Mutating a nanobody against an Aeromonas transcriptional regulator

The target is a transcriptional regulator from Aeromonas, possibly a single domain of it: MQDVIDELNEMVRQAGSQAVASDLICQETGYSMPQSTISRLCRGEGKAGLICLTAYALRHALARRAVDDEVPPPDFP

The starting nanobody, numbered sequentially rather than by an antibody scheme, is: QVQLQESGGGLVQAGGSLRLSCAVSGSLEGILYMDWYRQAPGKQRELVASLSNGGSTLYADSVKGRFTITRDNAKNTVYLQMNSLKPEDTAVYYCHAIRVPGRDFSDFDEYWGQGTQVTVSS

Predicted structure:
């Protein structure tokens, strides 16, 4: 579990802040994820499943942001 | 309850292509992510590709540019197009889904298919 918490913290750092991570997850998923919740999860405070899913959602959001920063390709299926 | 059924695995020569299919049935409402994982003998299972409900994708670095995950909503099927296959792509490939049935992220379920073997010969 600590390894997922460490990954979550690293991705929050990559996002820029907990506030930015909160916004990215909301944009990616359509679910509210307040900054205060991200703060608790980054400290390991919360259900293991929520920590894992939050990390998964943030990973997707960061990947999407990287694509959006490029000249848009035609692409998707 | 969600059921996942993979198909399309097989034996292929290096440089070849395969398309895996994952047929999804059951309670489809709330599926947030559809993924492909793979596991080679003696190795840990690894994420290969992931597709969010909103269309965002992730790929393992080892497959970027060669593999593409797509979805056909009319058929409730997720695909993994695998091009330029290499012997190191040899593994059992698993379909995976994450479902959030309500509005609460903490109440999610995971589902796995039984896997399909992909073997890439040199």
């Amino acid at each position: 579990m600590q390894d997922v918490i460490d990954e979550l913290n690293e991705m929050v750092r990559q996002a820029g802040s907990q506030a930015v991570a909160s916004d990215l997850i909301c944009q990616e998923t359509g679910y509210s994820m307040p900054q205060s919740t991200i703060s608790r999860l980054c400290r390991g405070e919360g259900k293991a499943g929520l920590i894992c899913l939050t990390a998964y959602a943030l990973r997707h959001a960061l990947a999407r942001r990287a694509v959006d920063d490029e000249v848009p390709p035609p692409d998707f299926p | 309850q969600v059921q996942l059924q993979e198909s399309g695995g097989g034996l292929v020569q290096a440089g070849g292509s395969l398309r895996l299919s994952c047929a999804v049935s059951g309670s489809l409402e709330g599926i947030l992510y559809m993924d492909w994982y793979r596991q080679a003998p003696g190795k840990q299972r690894e994420l290969v590709a992931s597709l969010s409900n909103g269309g965002s994708t992730l790929y393992a670095d080892s497959v970027k540019g060669r593999f593409t995950i797509t979805r056909d909503n009319a058929k409730n099927t997720v695909y993994l197009q695998m091009n330029s296959l290499k012997p190191e792509d040899t593994a059992v490939y698993y379909c995976h889904a994450i479902r959030v049935p309500g509005r609460d992220f903490s109440d999610f379920d995971e589902y796995w298919g039984q896997g399909t073997q992909v073997t890439v010969s040199s």

Every structure and effect described here is a prediction, and none rests on a binding measurement.

The first variant combines G102W, R103I and F108W in CDR3, and its predicted binding is weaker than that of the starting design. The backbone of G102 hydrogen-bonds to target Y31, whereas W102 only grazes it. F108 lies against target G49 and L53, but W108 keeps only G49, and the binder's I98 and F105 lose contacts too. The larger rings may fit this surface poorly. The starting sequence remains the working design, on which new mutations are made.

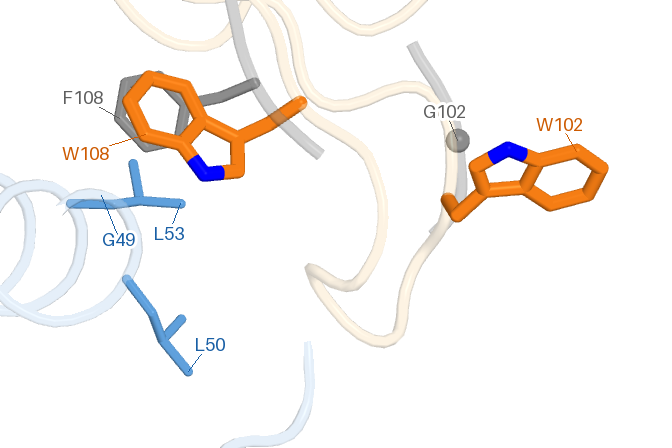
F108W and G102W near target G49, L50 and L53, with old side chains in gray, new ones in orange and target residues in blue. Throughout, dashed lines are the polar contacts of just the one model drawn; some don't hold up in repeat predictions, and the text doesn't count them.

D35F, S50L and L51S together bring a large predicted loss and are discarded. In the working design, D35 hydrogen-bonds to target Y56 and S50 to target H60. Neither phenylalanine nor leucine has a side chain able to make those bonds, a plausible cause, although the variant cannot be placed reliably on the target.

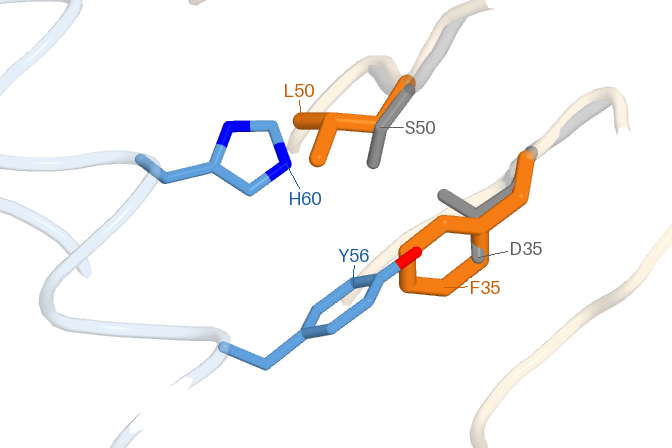
S50L and D35F, laid onto the earlier design's pose, beside target Y56 and H60.

With D35M, G55L and L58I, the predicted effect is negative, and the working design stands. M35 still touches target Y56 but gives up the hydrogen bond, while the binder's Y37 forms one to that tyrosine. I58 meets target R59 and H60 as leucine does, and position 55 has no lasting contact either way. The lost aspartate bond is a possible explanation.

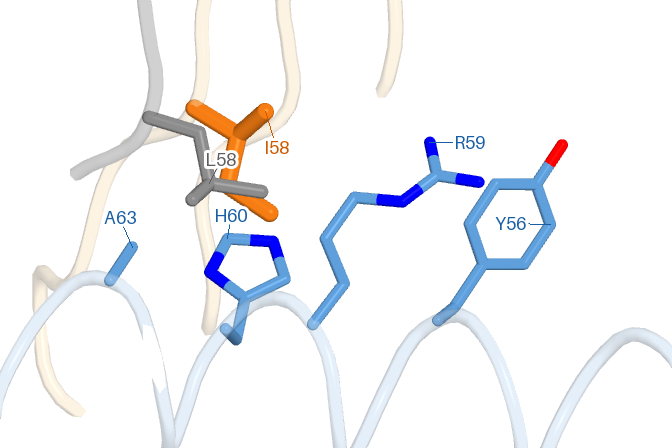
L58I with target Y56, R59, H60 and A63.

For L58N, G102P and F105I, predicted binding is much weaker, so none is kept. No dependable complex emerges, but the old contacts show what is at stake. The binder's F105 sits among target T29, Y31, M33, L50, L53 and A57, a largely hydrophobic patch that isoleucine may be too small to cover. Proline also restricts the backbone where G102 bonds to target Y31.

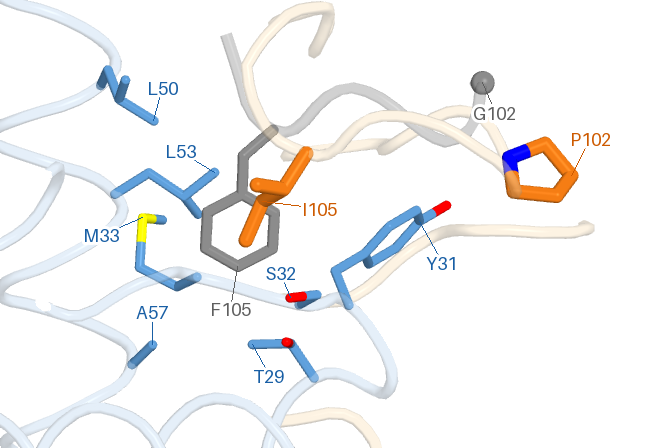
F105I and G102P with target T29, Y31, M33, L50 and L53.

The CDR1 mutation Y33F is predicted to be advantageous and enters the working design. The ring keeps its contacts with target L53, Y56 and H60 and adds A57, while the binder's S56 engages target H60 more fully. Since only a hydroxyl is removed, this face of the target helix appears to prefer a nonpolar ring.

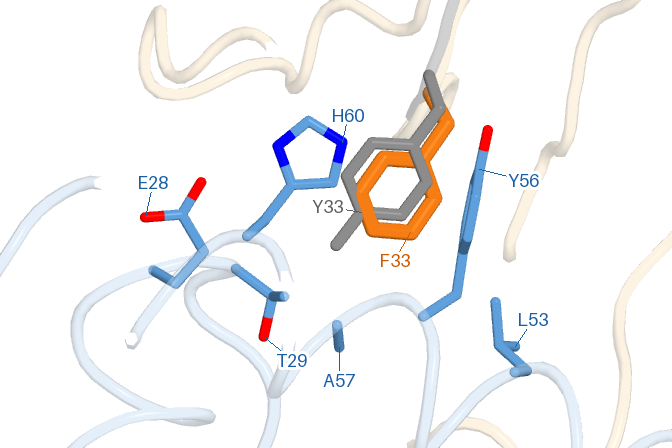
Y33F among target L53, Y56, A57 and H60.

G54A, in CDR2, gives a predicted gain and is carried forward. The glycine backbone hydrogen-bonds to target R64, whereas alanine rests against target E28. The binder's S56 gains a hydrogen bond to that glutamate and loses one to the backbone of target H60. The added methyl group may help settle the loop against target E28.

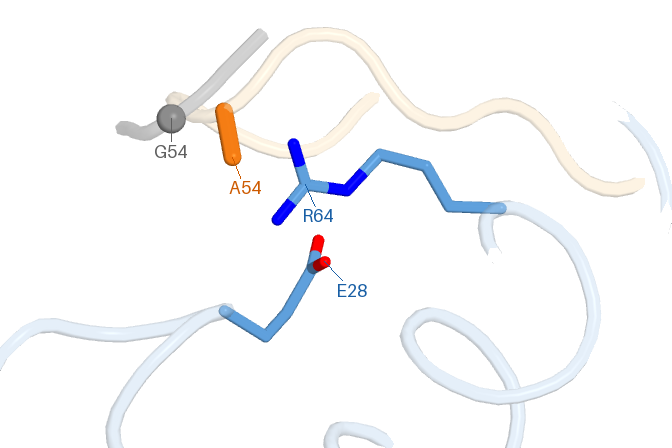
G54A with target E28 and R64.

Combining F33Y, S50Y and L58F is predicted to be very damaging, and the variant, whose placement is uncertain, is dropped. It restores the less favorable hydroxyl at position 33 and enlarges L58 beside target R59 and H60. It also puts a bulky ring where S50 hydrogen-bonds to target Y56 and H60, so crowding may add to the cost.

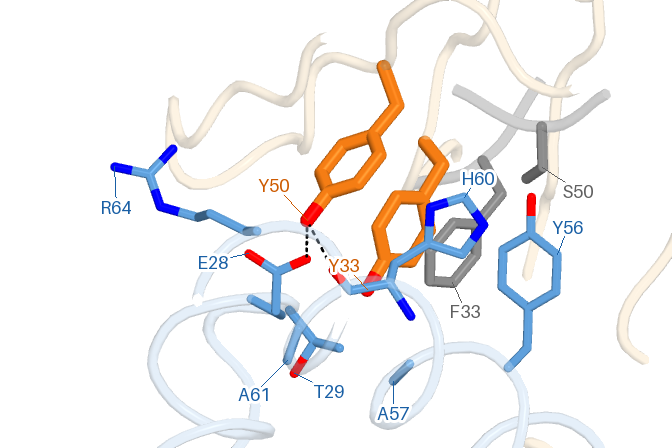
F33Y and S50Y near target E28, T29, Y56, A57 and H60.

S52H, S56K and L58Y, all in CDR2, produce a large predicted loss and are not retained. Both serines hydrogen-bond to target E28 and lie against target H60, to which S56 also bonds. The new contacts cannot be modelled with confidence, but the larger side chains probably disrupt this compact polar network.

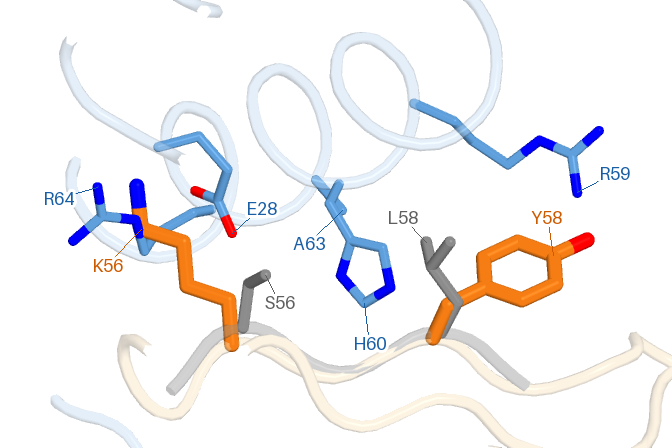
S56K and L58Y, laid onto the earlier design's pose, with target E28, R59, H60, A63 and R64.

With F33L alone, predicted binding is much weaker, so phenylalanine stays. Leucine reaches target Y56 and H60 but no longer L53 or A57. Farther away, the binder's G102 loses its bond to target Y31 and S106 its contact with target L50, although other contacts form. Taken with Y33F, this suggests that hydrophobicity is not enough and that the site needs the size and flat shape of a ring.

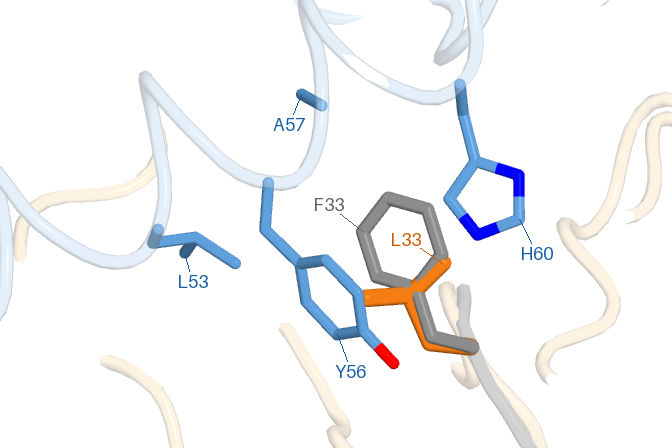
F33L with target L53, Y56, A57 and H60.

The predicted effect of N53R, F105W and S106E is positive, and all three join the working design. N53 has no stable contact, but R53 lies against target T29 and hydrogen-bonds to its backbone. W105 keeps the phenylalanine's contacts, extends to target I25, S32 and L50, and bonds to the backbone of target S32. E106 trades contact with target L50 for a salt bridge to target R40 and a backbone hydrogen bond to target K47. Any of these may contribute, and together they apparently outweigh the loss of backbone bonds from the binder's V100 and G102 to target Y31.

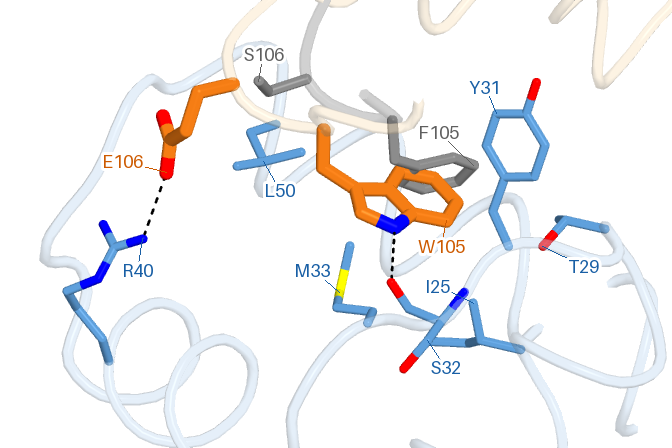
F105W and S106E with target I25, T29, Y31, S32, M33, R40 and L50.

S52A, L58F and W105F lead to a predicted loss and are set aside. A52 cannot make the serine's hydrogen bond to target E28, and F105 gives up target I25, S32 and L50. F58 reaches farther than leucine, adding target Y56 and P73, but broader contact at one position does not ensure a better design overall.

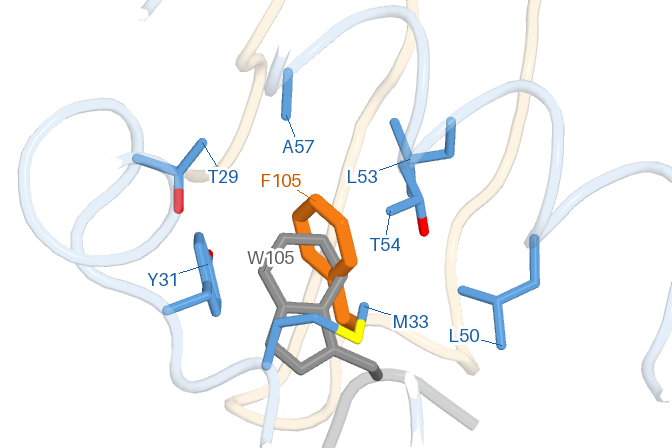
W105F with target T29, Y31, M33, L50 and L53.

S52R by itself is predicted to be severely damaging, and serine is retained. An arginine might seem a natural partner for target E28, yet the variant finds no convincing position on the target. S52 fits closely against target E28 and H60 while bonding to the glutamate, so room probably matters more here than complementary charge.

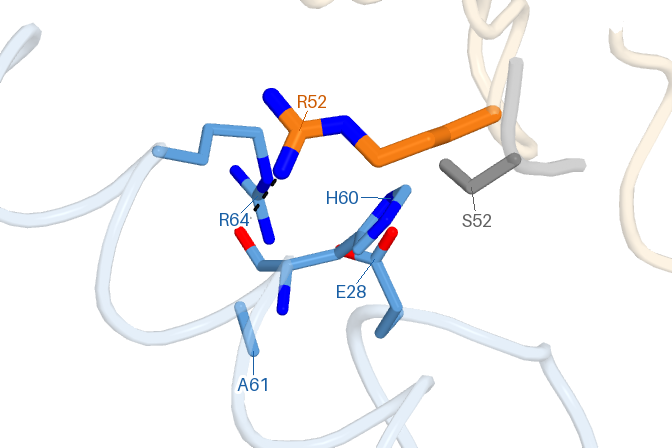
S52R with target E28, H60, A61 and R64.

With L32I, P101E and R103G, predicted binding is stronger, and this variant becomes the working design. I32 keeps target T29 and Y31 and adds L53. E101, like the proline, has no persistent contact, and G103 largely gives up the arginine's contact with target Y31. That tyrosine now hydrogen-bonds to the binder's R53 and G30 backbone instead of its E29. The gain could come from the fit of I32, from these rearranged bonds, or from both.

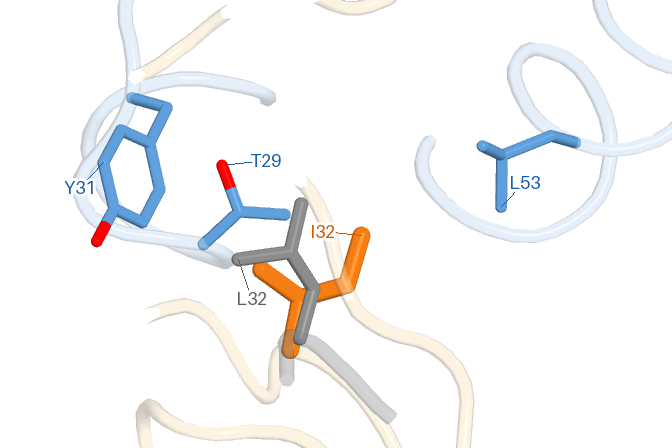
L32I with target T29, Y31 and L53.

G30R, S50A and S52V have a strongly negative predicted effect and go no further. The variant's geometry is unresolved, but it lacks the hydroxyls through which S50 bonds to target Y56 and H60 and S52 to target E28. Arginine might also disturb the backbone where G30 bonds to target Y31.

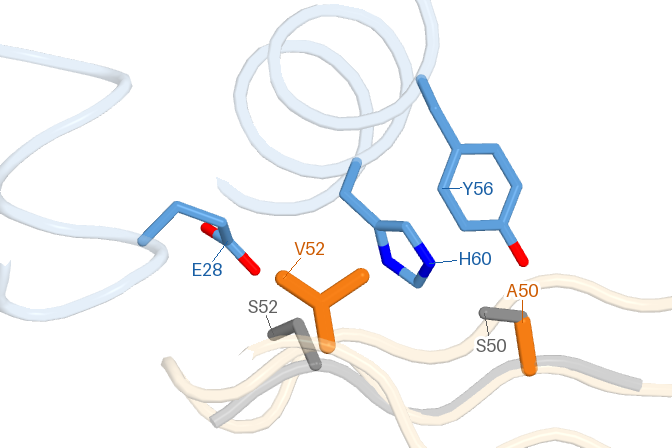
S52V and S50A, laid onto the earlier design's pose, with target E28, Y56 and H60.

For D35W, A54D and G103E, predicted binding is weaker, leaving the working design unchanged. D54 forms a salt bridge with target R64 but brings its negative charge close to target E28. W35 touches target Y56 without the aspartate's hydrogen bond. Repulsion and the missing bond may outweigh both the salt bridge and a new bond from E103 to the backbone of target S32.

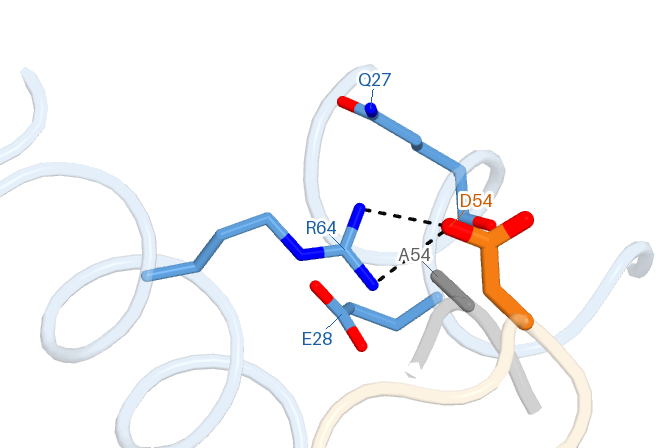
A54D with target Q27, E28 and R64.

D109T, in CDR3, is predicted to be tolerated, with essentially no change, and is not adopted. Neither residue makes sustained contact with the target, which probably explains why removing the charge matters so little.

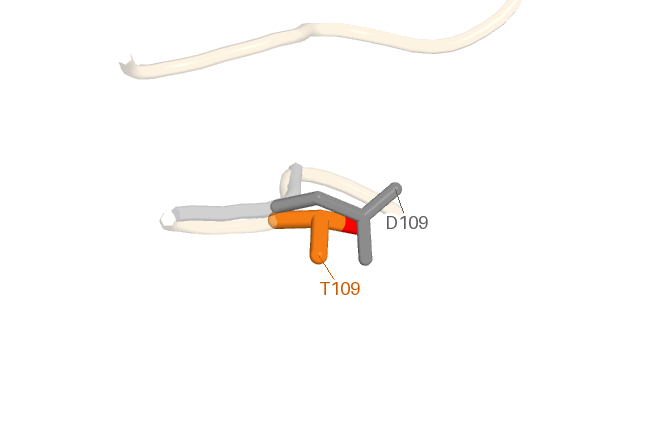
D109T, with no target residue close enough to be drawn.

A54G, L58Y and F108M cause a large predicted loss and are rejected. F108 covers target G49, L50 and L53, whereas methionine reaches only the last of these. G54 keeps a backbone bond to target E28 and adds one to R64, but lacks the methyl group favored earlier. Y58 adds target A63, while the binder's G30 loses its bond to target Y31. Reduced packing at positions 54 and 108 is a likely contributor.

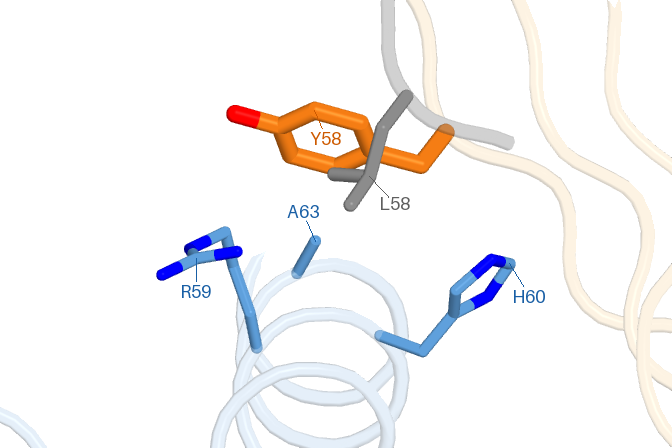
L58Y with target R59, H60 and A63.

With D35Y, S50N and R53L, predicted binding is much weaker, and the working design is kept. Y35 still touches target Y56 and N50 still bonds to target H60, but neither hydrogen-bonds to target Y56. The leucine at position 53 rests on target T29 without the arginine's bonds to target T29 and Y31. The pattern suggests that touching these residues is no substitute for bonding to them.

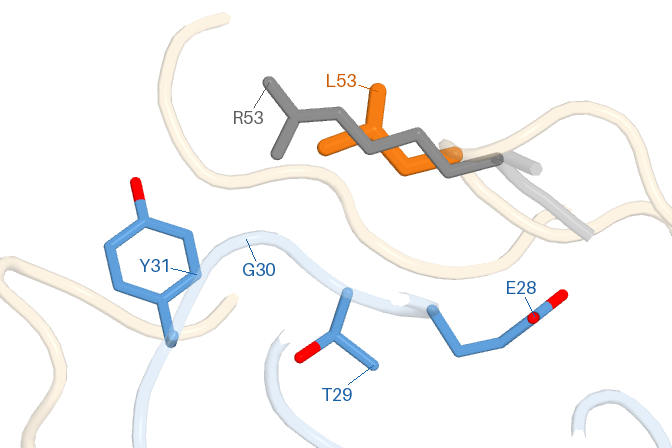
R53L with target E28, T29, G30 and Y31.

The best design overall carries L32I, Y33F, N53R, G54A, P101E, R103G, F105W and S106E. Its predicted binding is much stronger than that of the starting nanobody, and its interface is modelled with confidence. Its sequence is: QVQLQESGGGLVQAGGSLRLSCAVSGSLEGIIFMDWYRQAPGKQRELVASLSRAGSTLYADSVKGRFTITRDNAKNTVYLQMNSLKPEDTAVYYCHAIRVEGGDWEDFDEYWGQGTQVTVSS

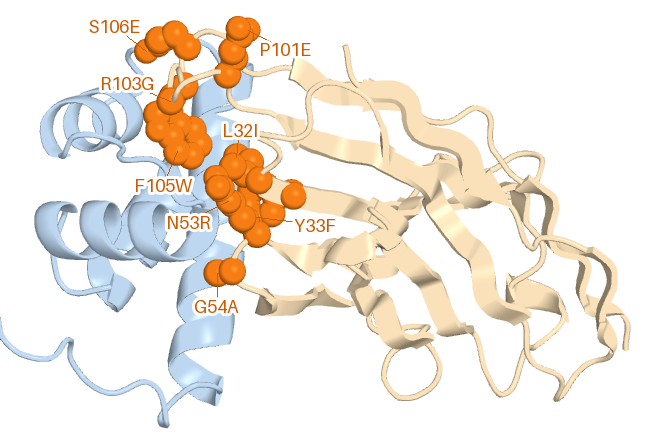
The whole final complex, with the target in pale blue, the binder in pale orange and side chains that differ from the start as orange spheres.

Against this target, the predictions favor a binder with a hydrophobic center. The clearest preference is phenylalanine at position 33, over both tyrosine and leucine, against target L53, Y56, A57 and H60. Tryptophan at 105 spans the patch around target Y31, M33 and L50, while I32 and F108 also meet target L53. Support for these three comes only from combined mutations.

Around that center, the predictions favor short polar side chains, with D35, S50, S52 and S56 hydrogen-bonding to target Y56, H60 and E28. Alanine suits position 54 beside target E28, and leucine remains at 58 against target R59 and H60. R53, bonding to target T29 and Y31, and E106, paired with target R40, belong to a favorable combination, though neither is tested alone. The changes to avoid are bulky replacements for the CDR2 serines, especially S52, removal of the polar groups that bond to target Y56 and E28, loss of the aromatic rings at 33, 105 and 108, and probably a negative charge next to target E28.